# Nanobody design review: a Chloroflexota MIP18 family-like domain-containing protein

Target sequence: MVDAGQLRSAILEKMATVIDPESGVDVVRMRLIEDLAVDDAGRVSYTFRPSSAFCPIAVPLADAIQRAVAEVPGVASQEVQIIGFALSEELAAALKQAIEEKLRQVKGKAGEEPPSAKE

Starting nanobody (VHH), numbered sequentially along the chain: QVQLVESGGGLVQAGGSLRLSCAASGITSPPYYMGWYRQAPGKERELVAGIIIEYDFTYYADSVKGRFTISRDNAKNTVYLQMNSLKPEDTAVYYCAAILDPDNLGPYWGQGTQVTVSS

Folding the sequences together gives this model.
């Protein structure tokens, strides 16, 4: 069982390691993360709002945020909305899938978790 | 020193095609991300297409989806933008950007290449 309050705090702390390079300030202090919610099953939801609809790195930044959240122990899944940028829902879902695919490949190659445990 | 050099721009009639290239030099490993951007006079620079190379994940602005294709040459640290069914509104300076490492999201930019689509 996951303590949702402790998990939420850990997620915020991890998100704060992601720096917006235009400002040099982390995405949490920049207020780019909205509506962060965590339940007892480790399901995470939040909204990412880039500082500008024309932010050139909005996709790499969203990817970095999702990677950071996925690394927090106790996170089972994440649902991300991207607001203020074109293709937000489709892009967020596609990025989530790509990150999960990559993490699965890394774990399999590193031998941290045998593939048979996931069948 | 990291350098990005765009090529392949030019003048083309509406309905025509162009292929842009962006070669990255001065790097020791493949970039994390490369993307194409464009800026028309009096407008903000906008995303055209991007690839997160680590995941082989591609995405496009709505305005070019189905007409433009981003691709890469694994051997040369080069990305391409195949631009088909060109329209006068595609006229812009096209820029390449690269992010070398997901832990440092500051992009490197190329000098840009002009694309002009006449009616």
């Amino acid at each position: 069982m996951v303590d949702a309050g402790q998990l939420r705090s850990a997620i915020l702390e991890k998100m704060a390691t992601v720096i917006d390079p235009e400002s040099g300030v982390d995405v949490v202090r920049m207020r780019l993360i909205e509506d962060l919610a965590v339940d007892d099953a480790g399901r995470v939801s939040y909204t990412f709002r880039p500082s500008s609809a024309f932010c050139p790195i909005a996709v790499p930044l969203a990817d970095a945020i999702q990677r950071a959240v996925a690394e927090v122990p106790g996170v089972a899944s994440q649902e991300v909305q991207i607001i203020g940028f074109a293709l937000s829902e489709e892009l967020a879902a596609a990025l989530k899938q790509a990150i999960e695919e990559k993490l699965r490949q890394v774990k399999g190659k590193a031998g941290e978790e045998p593939p048979s445990a996931k069948e | 020193q990291v350098q990005l050099v765009e090529s392949g721009g030019g003048l083309v009639q509406a309905g025509g095609s162009l292929r842009l290239s962006c070669a990255a030099s001065g790097i020791t490993s493949p970039p994390y991300y490369m993307g194409w951007y464009r800026q028309a006079p009096g407008k903000e620079r906008e995303l055209v297409a991007g690839i997160i190379i680590e995941y082989d994940f591609t995405y496009y602005a709505d305005s070019v989806k189905g007409r433009f294709t981003i691709s890469r040459d694994n051997a040369k640290n080069t990305v391409y933008l195949q631009m088909n069914s060109l329209k006068p509104e595609d006229t812009a300076v096209y820029y390449c950007a690269a992010i070398l490492d997901p832990d440092n999201l500051g992009p490197y930019w190329g000098q840009g290449t002009q694309v002009t689509v006449s009616s």

All structures and effects on binding described here came from computation rather than experiment.

## 1. Y55H/P107L

Relative to the starting design, the Y55H/P107L mutant was predicted to bind better. In CDR2, Tyr55 had rested against target Asp63, Ala98, Ile99 and Lys102; histidine kept Lys102 and hydrogen-bonded to Asp63. In CDR3, Leu107 retained proline's contact with target Ile57 and added Pro56, which binder Trp109 released. Either edit could have supplied the gain, and both were carried forward in the current lead.

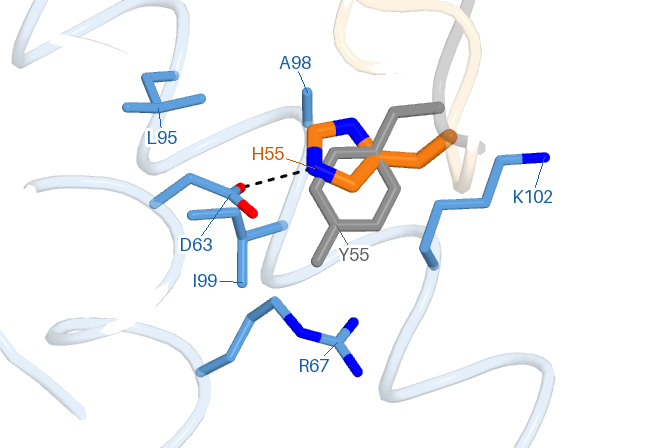
Y55H near target Asp63, Ala98 and Lys102, with the old side chain gray, the new one orange and target residues blue. The close-ups each come from a single predicted structure, whose polar contacts are dashed; a bond that most other predictions lack is treated as absent in the text.

## 2. L105V

For the L105V mutant, the computed strength of binding shrank compared with the current lead. Leu105 in CDR3 had spanned target Pro21, Leu61 and Ala64. Valine touched only Pro21 and Gly24, and binder Leu107 lost target Pro56. The shorter side chain apparently could not bridge the target's loop and helix.

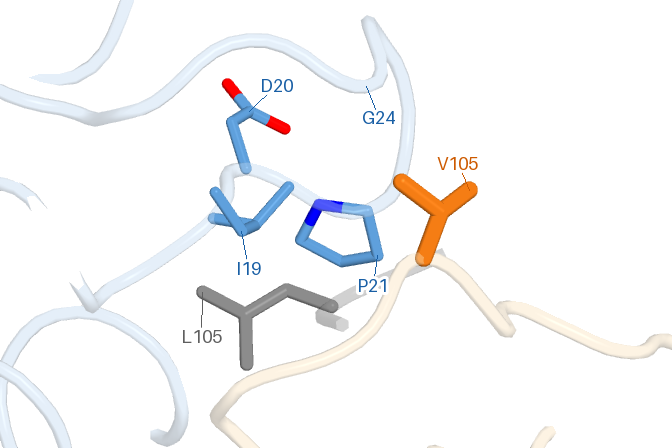
L105V beside target Ile19, Pro21 and Gly24, with the old binder laid onto the new pose.

## 3. F57W

The F57W mutant was assessed next, and its modelled binding was far weaker than the current lead's. Phe57 in CDR2 had covered target Val59, Ala94, Leu95 and Ala98. Tryptophan held only Ala94 and Leu95, although binder Ile52 picked up Val59. The larger ring probably fitted this hydrophobic surface between helices poorly.

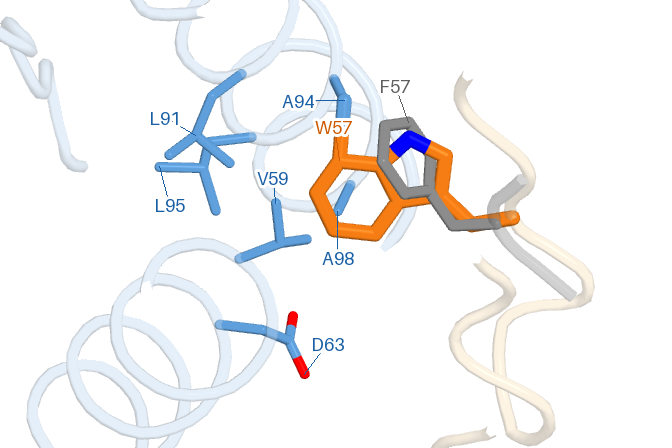
F57W among target Val59, Ala94, Leu95 and Ala98.

## 4. Y33N

Incorporating Y33N into the current lead reduced predicted affinity. This CDR1 position touched target Pro60 both before and after, so the contacts did not explain the loss. Aromatic rings often stack well on proline, and a small amide may have been a poor substitute.

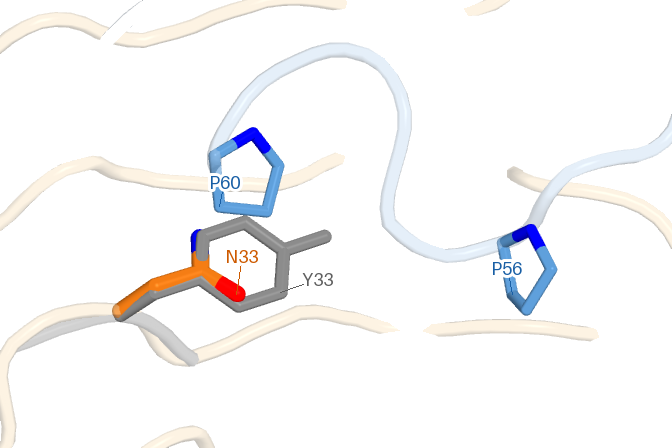
Y33N beside target Pro56 and Pro60.

## 5. E54P/F57S

E54P/F57S was expected to weaken the complex relative to the current lead. Binder Glu54 gave up its salt bridge to target Arg67, Phe57 gave up its hydrophobic patch, and neither CDR2 replacement made a lasting contact. New contacts from binder Tyr33 and Ile52 to target Val59, and from binder Tyr59 to target Ala94, did not compensate. The cost could not be divided between the edits.

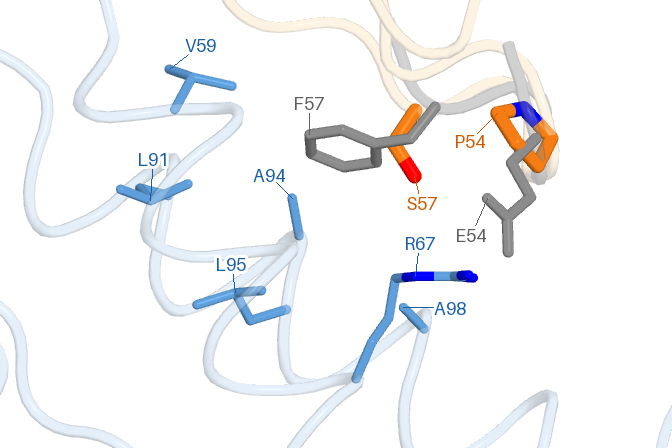
E54P/F57S with target Val59, Arg67, Ala94, Leu95 and Ala98.

## 6. E54L/P102D

Relative to the current lead, E54L/P102D was predicted to bind far worse. Previously, binder Glu54 had paired with target Arg67, while Pro102 in CDR3 had grazed target Ala64. The mutant could not be placed reliably, leaving its contacts unknown. Leucine could not form a salt bridge, but replacing the rigid proline might also have unsettled CDR3.

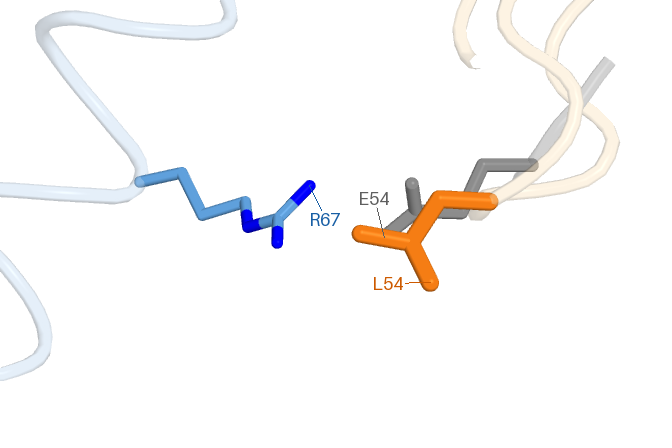
E54L beside target Arg67.

## 7. H55N/Y59W

For H55N/Y59W, modelled binding strength fell below the current lead's. Binder His55 had engaged target Asp63 and Lys102, whereas asparagine merely brushed Ala98. Trp59, also in CDR2, kept tyrosine's contacts with target Val59 and Leu91 and added Pro60, while binder Ile52 lost target Asp63. The losses around Asp63 may have mattered, but neither edit was tested alone.

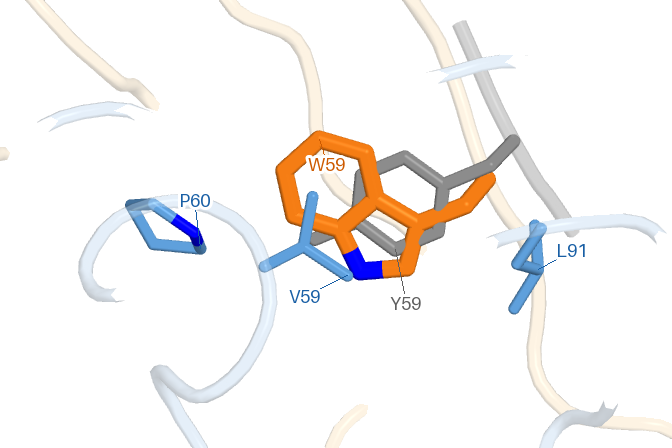
Y59W with target Val59, Pro60 and Leu91.

## 8. Y59M

Next came Y59M, whose predicted binding was stronger than the current lead's. Methionine preserved the contacts with target Val59 and Leu91 and extended to Leu87 and Glu90, suggesting that a flexible chain followed this surface better than a ring. Binder Tyr33, Glu46 and Leu47 gained target Val59, Phe54 and Leu87, respectively, although binder His55 lost its hydrogen bond to target Asp63. Y59M joined the current lead.

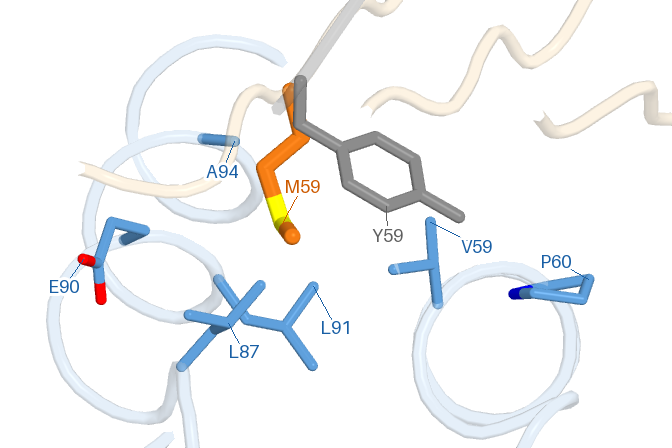
Y59M among target Val59, Leu87, Glu90 and Leu91.

## 9. Y33H

Incorporating Y33H into the current lead sharply reduced computed affinity. Binder Tyr33 had lain across target Val59 and Pro60, and the mutant yielded no dependable binding geometry. Histidine's smaller, more polar ring probably covered these nonpolar residues less well, suggesting that aromatic character alone was insufficient.

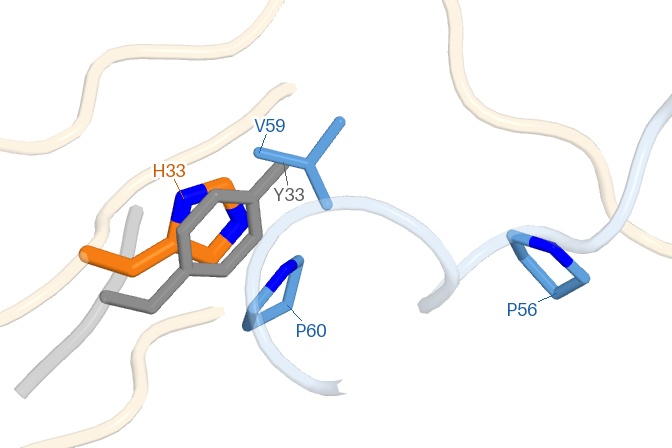
Y33H near target Pro56, Val59 and Pro60.

## 10. Y32N/G106S

Y32N/G106S was expected to weaken the current lead's complex greatly. Tyr32 in CDR1 had leaned on target Pro60 and hydrogen-bonded to its backbone and to Asp63; asparagine held no stable contact. Position 106 in CDR3 only skimmed target Pro21 as either glycine or serine.

Elsewhere, binder Ile52 traded target Pro60 for Val59, binder His55 lost a hydrogen bond to target Arg67, and binder Phe57 lost target Leu95. Removing the tyrosine seemed the likelier cause, though serine could have restricted CDR3's shape.

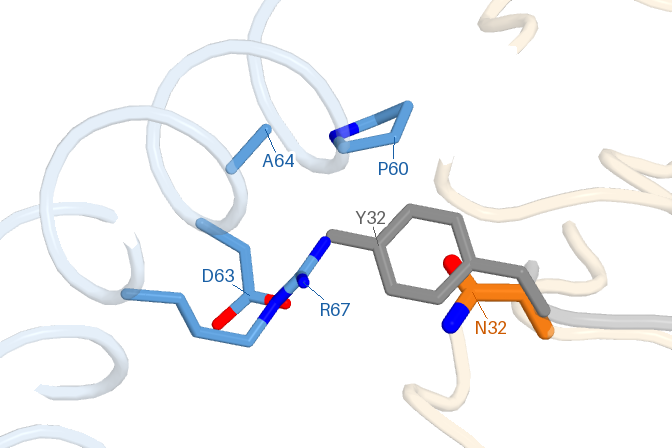
Y32N with target Pro60, Asp63, Ala64 and Arg67.

## 11. I52P/E54D

Relative to the current lead, I52P/E54D was modelled as binding much worse. Ile52 in CDR2 had contacted target Pro60 and Asp63, and proline kept neither. Binder Asp54 formed a salt bridge with target Lys102 instead of Arg67. Binder Tyr32 gained packing against target Asp63 but lost its hydrogen bond to the Pro60 backbone, and binder His55 lost its bond to target Arg67. Proline's backbone constraint, the shorter acid or both may have shifted the loop.

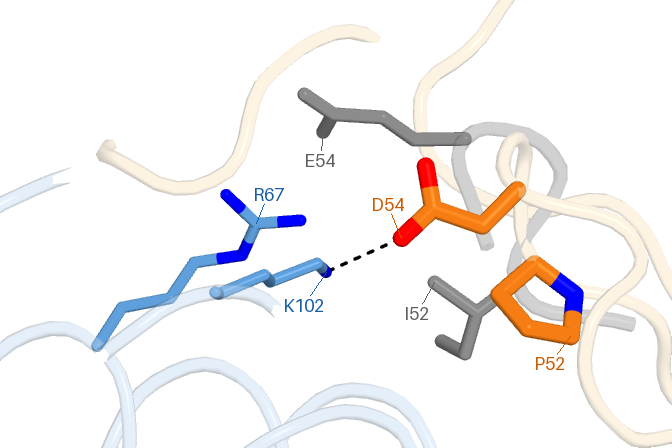
I52P/E54D with target Arg67 and Lys102, the old binder laid onto the new pose.

## 12. L105I

For L105I, predicted binding strength dropped far below the current lead's. Binder Leu105 had bridged target Pro21, Leu61 and Ala64, but no trustworthy arrangement emerged for its isomer. Together with the valine mutant, this suggested that the site disfavored branching next to the backbone, even at unchanged size.

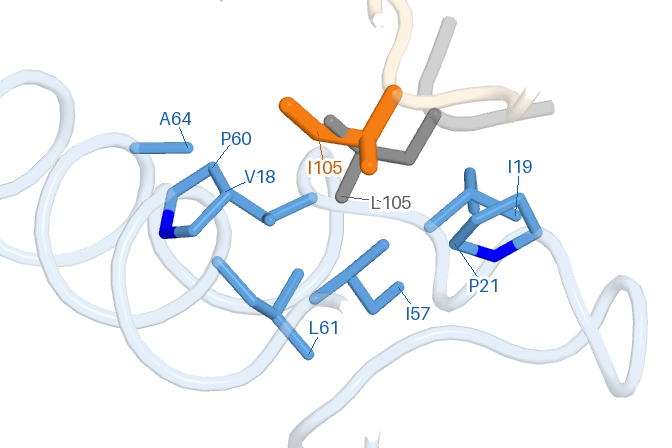
L105I among target Pro21, Pro60, Leu61 and Ala64.

## 13. L105F/L107I

The L105F/L107I mutant followed, and its computed binding was far weaker than the current lead's. Binder Phe105 kept leucine's partners and added target Pro60, while binder Ile107 made only glancing contact with target Pro56 and Ile57, where leucine had packed. Crowding by the ring or looser packing at 107 could have been responsible; the paired edits left this open.

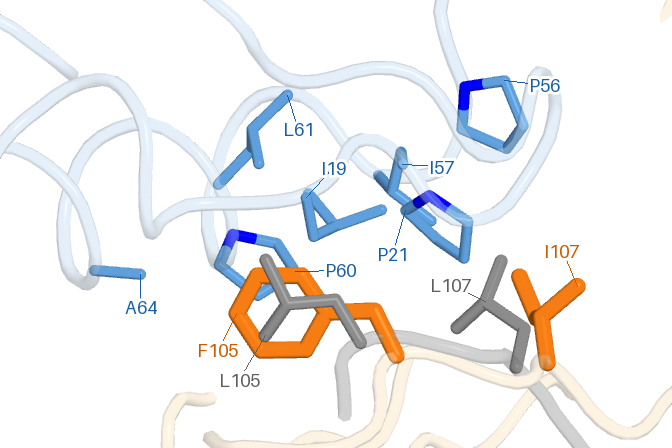
L105F/L107I with target Pro21, Pro56, Ile57, Pro60, Leu61 and Ala64.

## 14. Y33P

Incorporating Y33P cut the current lead's predicted affinity severely. Binder Tyr33 had covered target Val59 and Pro60, while the mutant's placement was too uncertain to assign contacts. Proline removed both the broad ring and a backbone hydrogen-bond donor, so it may have harmed packing and local structure alike.

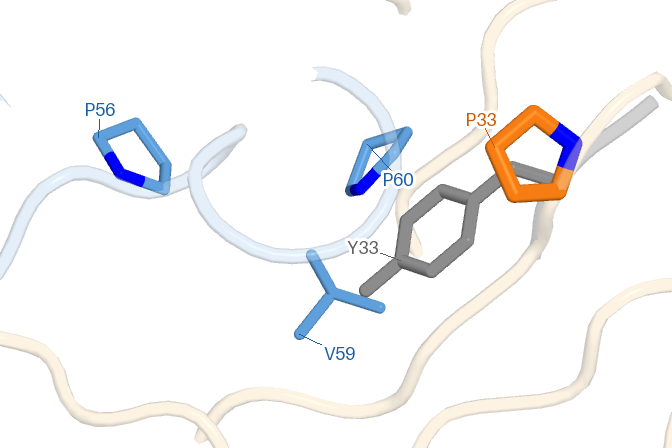
Y33P near target Pro56, Val59 and Pro60, with the mutant laid onto the earlier design's pose.

## 15. Y33N

Y33N, now made in the current lead containing Met59, was expected to weaken the complex greatly. Tyrosine's contacts with target Val59 and Pro60 gave way to an unresolved pose. The penalty exceeded that in mutant 4, perhaps because binder Tyr33 had since gained target Val59. Every replacement tried here pointed to a need for tyrosine's large ring.

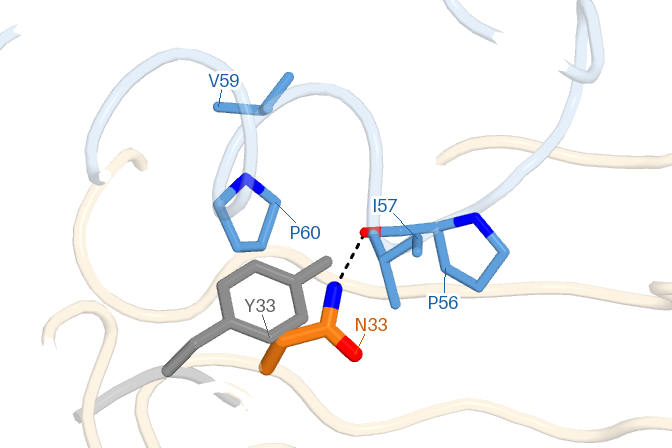
Y33N with target Pro56, Ile57, Val59 and Pro60.

## 16. I99T

Relative to the current lead, I99T was predicted to bind better. Ile99 in CDR3 had pressed against target Pro60, which threonine scarcely reached. Binder Leu105 gained that proline as binder Ile52 lost it, and binder Tyr32 added packing against target Asp63. The edited residue's own contacts did not explain the gain, but its smaller size may have let its neighbors settle. The edit was kept.

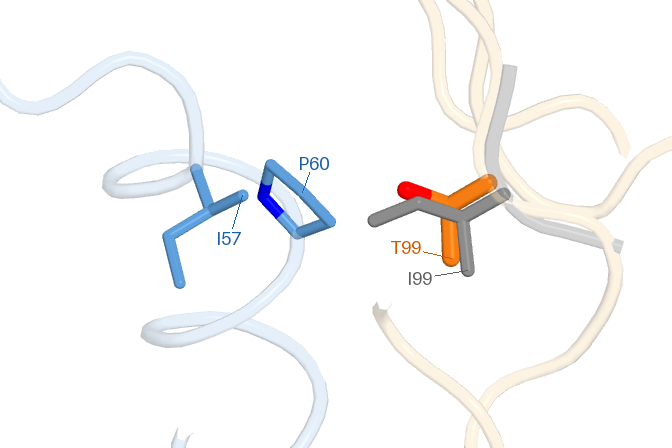
I99T beside target Ile57 and Pro60.

## Final design

The best design overall carried Y55H/Y59M/I99T/P107L. It was predicted to bind far better than the starting nanobody, with a confidently modelled interface.

Final sequence: QVQLVESGGGLVQAGGSLRLSCAASGITSPPYYMGWYRQAPGKERELVAGIIIEHDFTMYADSVKGRFTISRDNAKNTVYLQMNSLKPEDTAVYYCAATLDPDNLGLYWGQGTQVTVSS

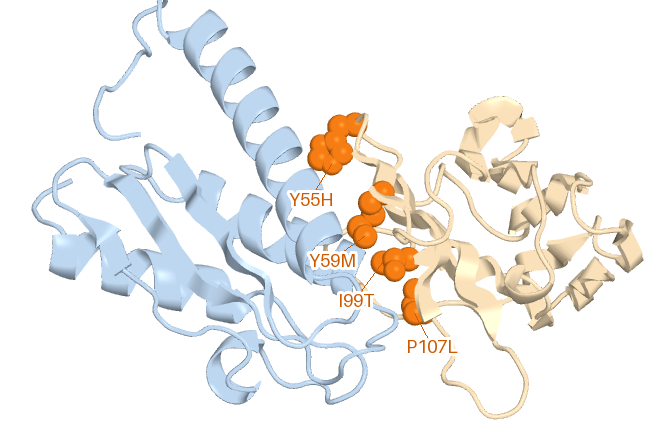
The final complex, with the target pale blue, the binder pale orange and side chains that differ from the start as orange spheres.

## What this target wants from a binder

The predictions favored closely fitted hydrophobic side chains with polar contacts alongside. In CDR1, that meant Tyr33 over target Val59 and Pro60, and Tyr32 hydrogen-bonding to target Asp63. In CDR2, it meant Phe57 against target Val59, Ala94, Leu95 and Ala98, flexible Met59 reaching target Leu87 and Leu91, and Glu54 paired with target Arg67. In CDR3, it meant Leu105 between target Pro21 and Leu61, Leu107 on target Pro56 and Ile57, and the smaller threonine at 99.

Support for binder Tyr32, Ile52, Glu54, His55 and Leu107 came only from paired edits, and His55 was not among the final contacts. Framework contacts, including binder Tyr37 and Trp109 on target Pro56, went untested.

The predictions disfavored valine or isoleucine at binder position 105, tryptophan at 57, and asparagine, histidine or proline at 33. Every mutant that gave up the salt bridge to target Arg67 also fared worse. Side-chain shape appeared to matter more than added bulk or chemical similarity.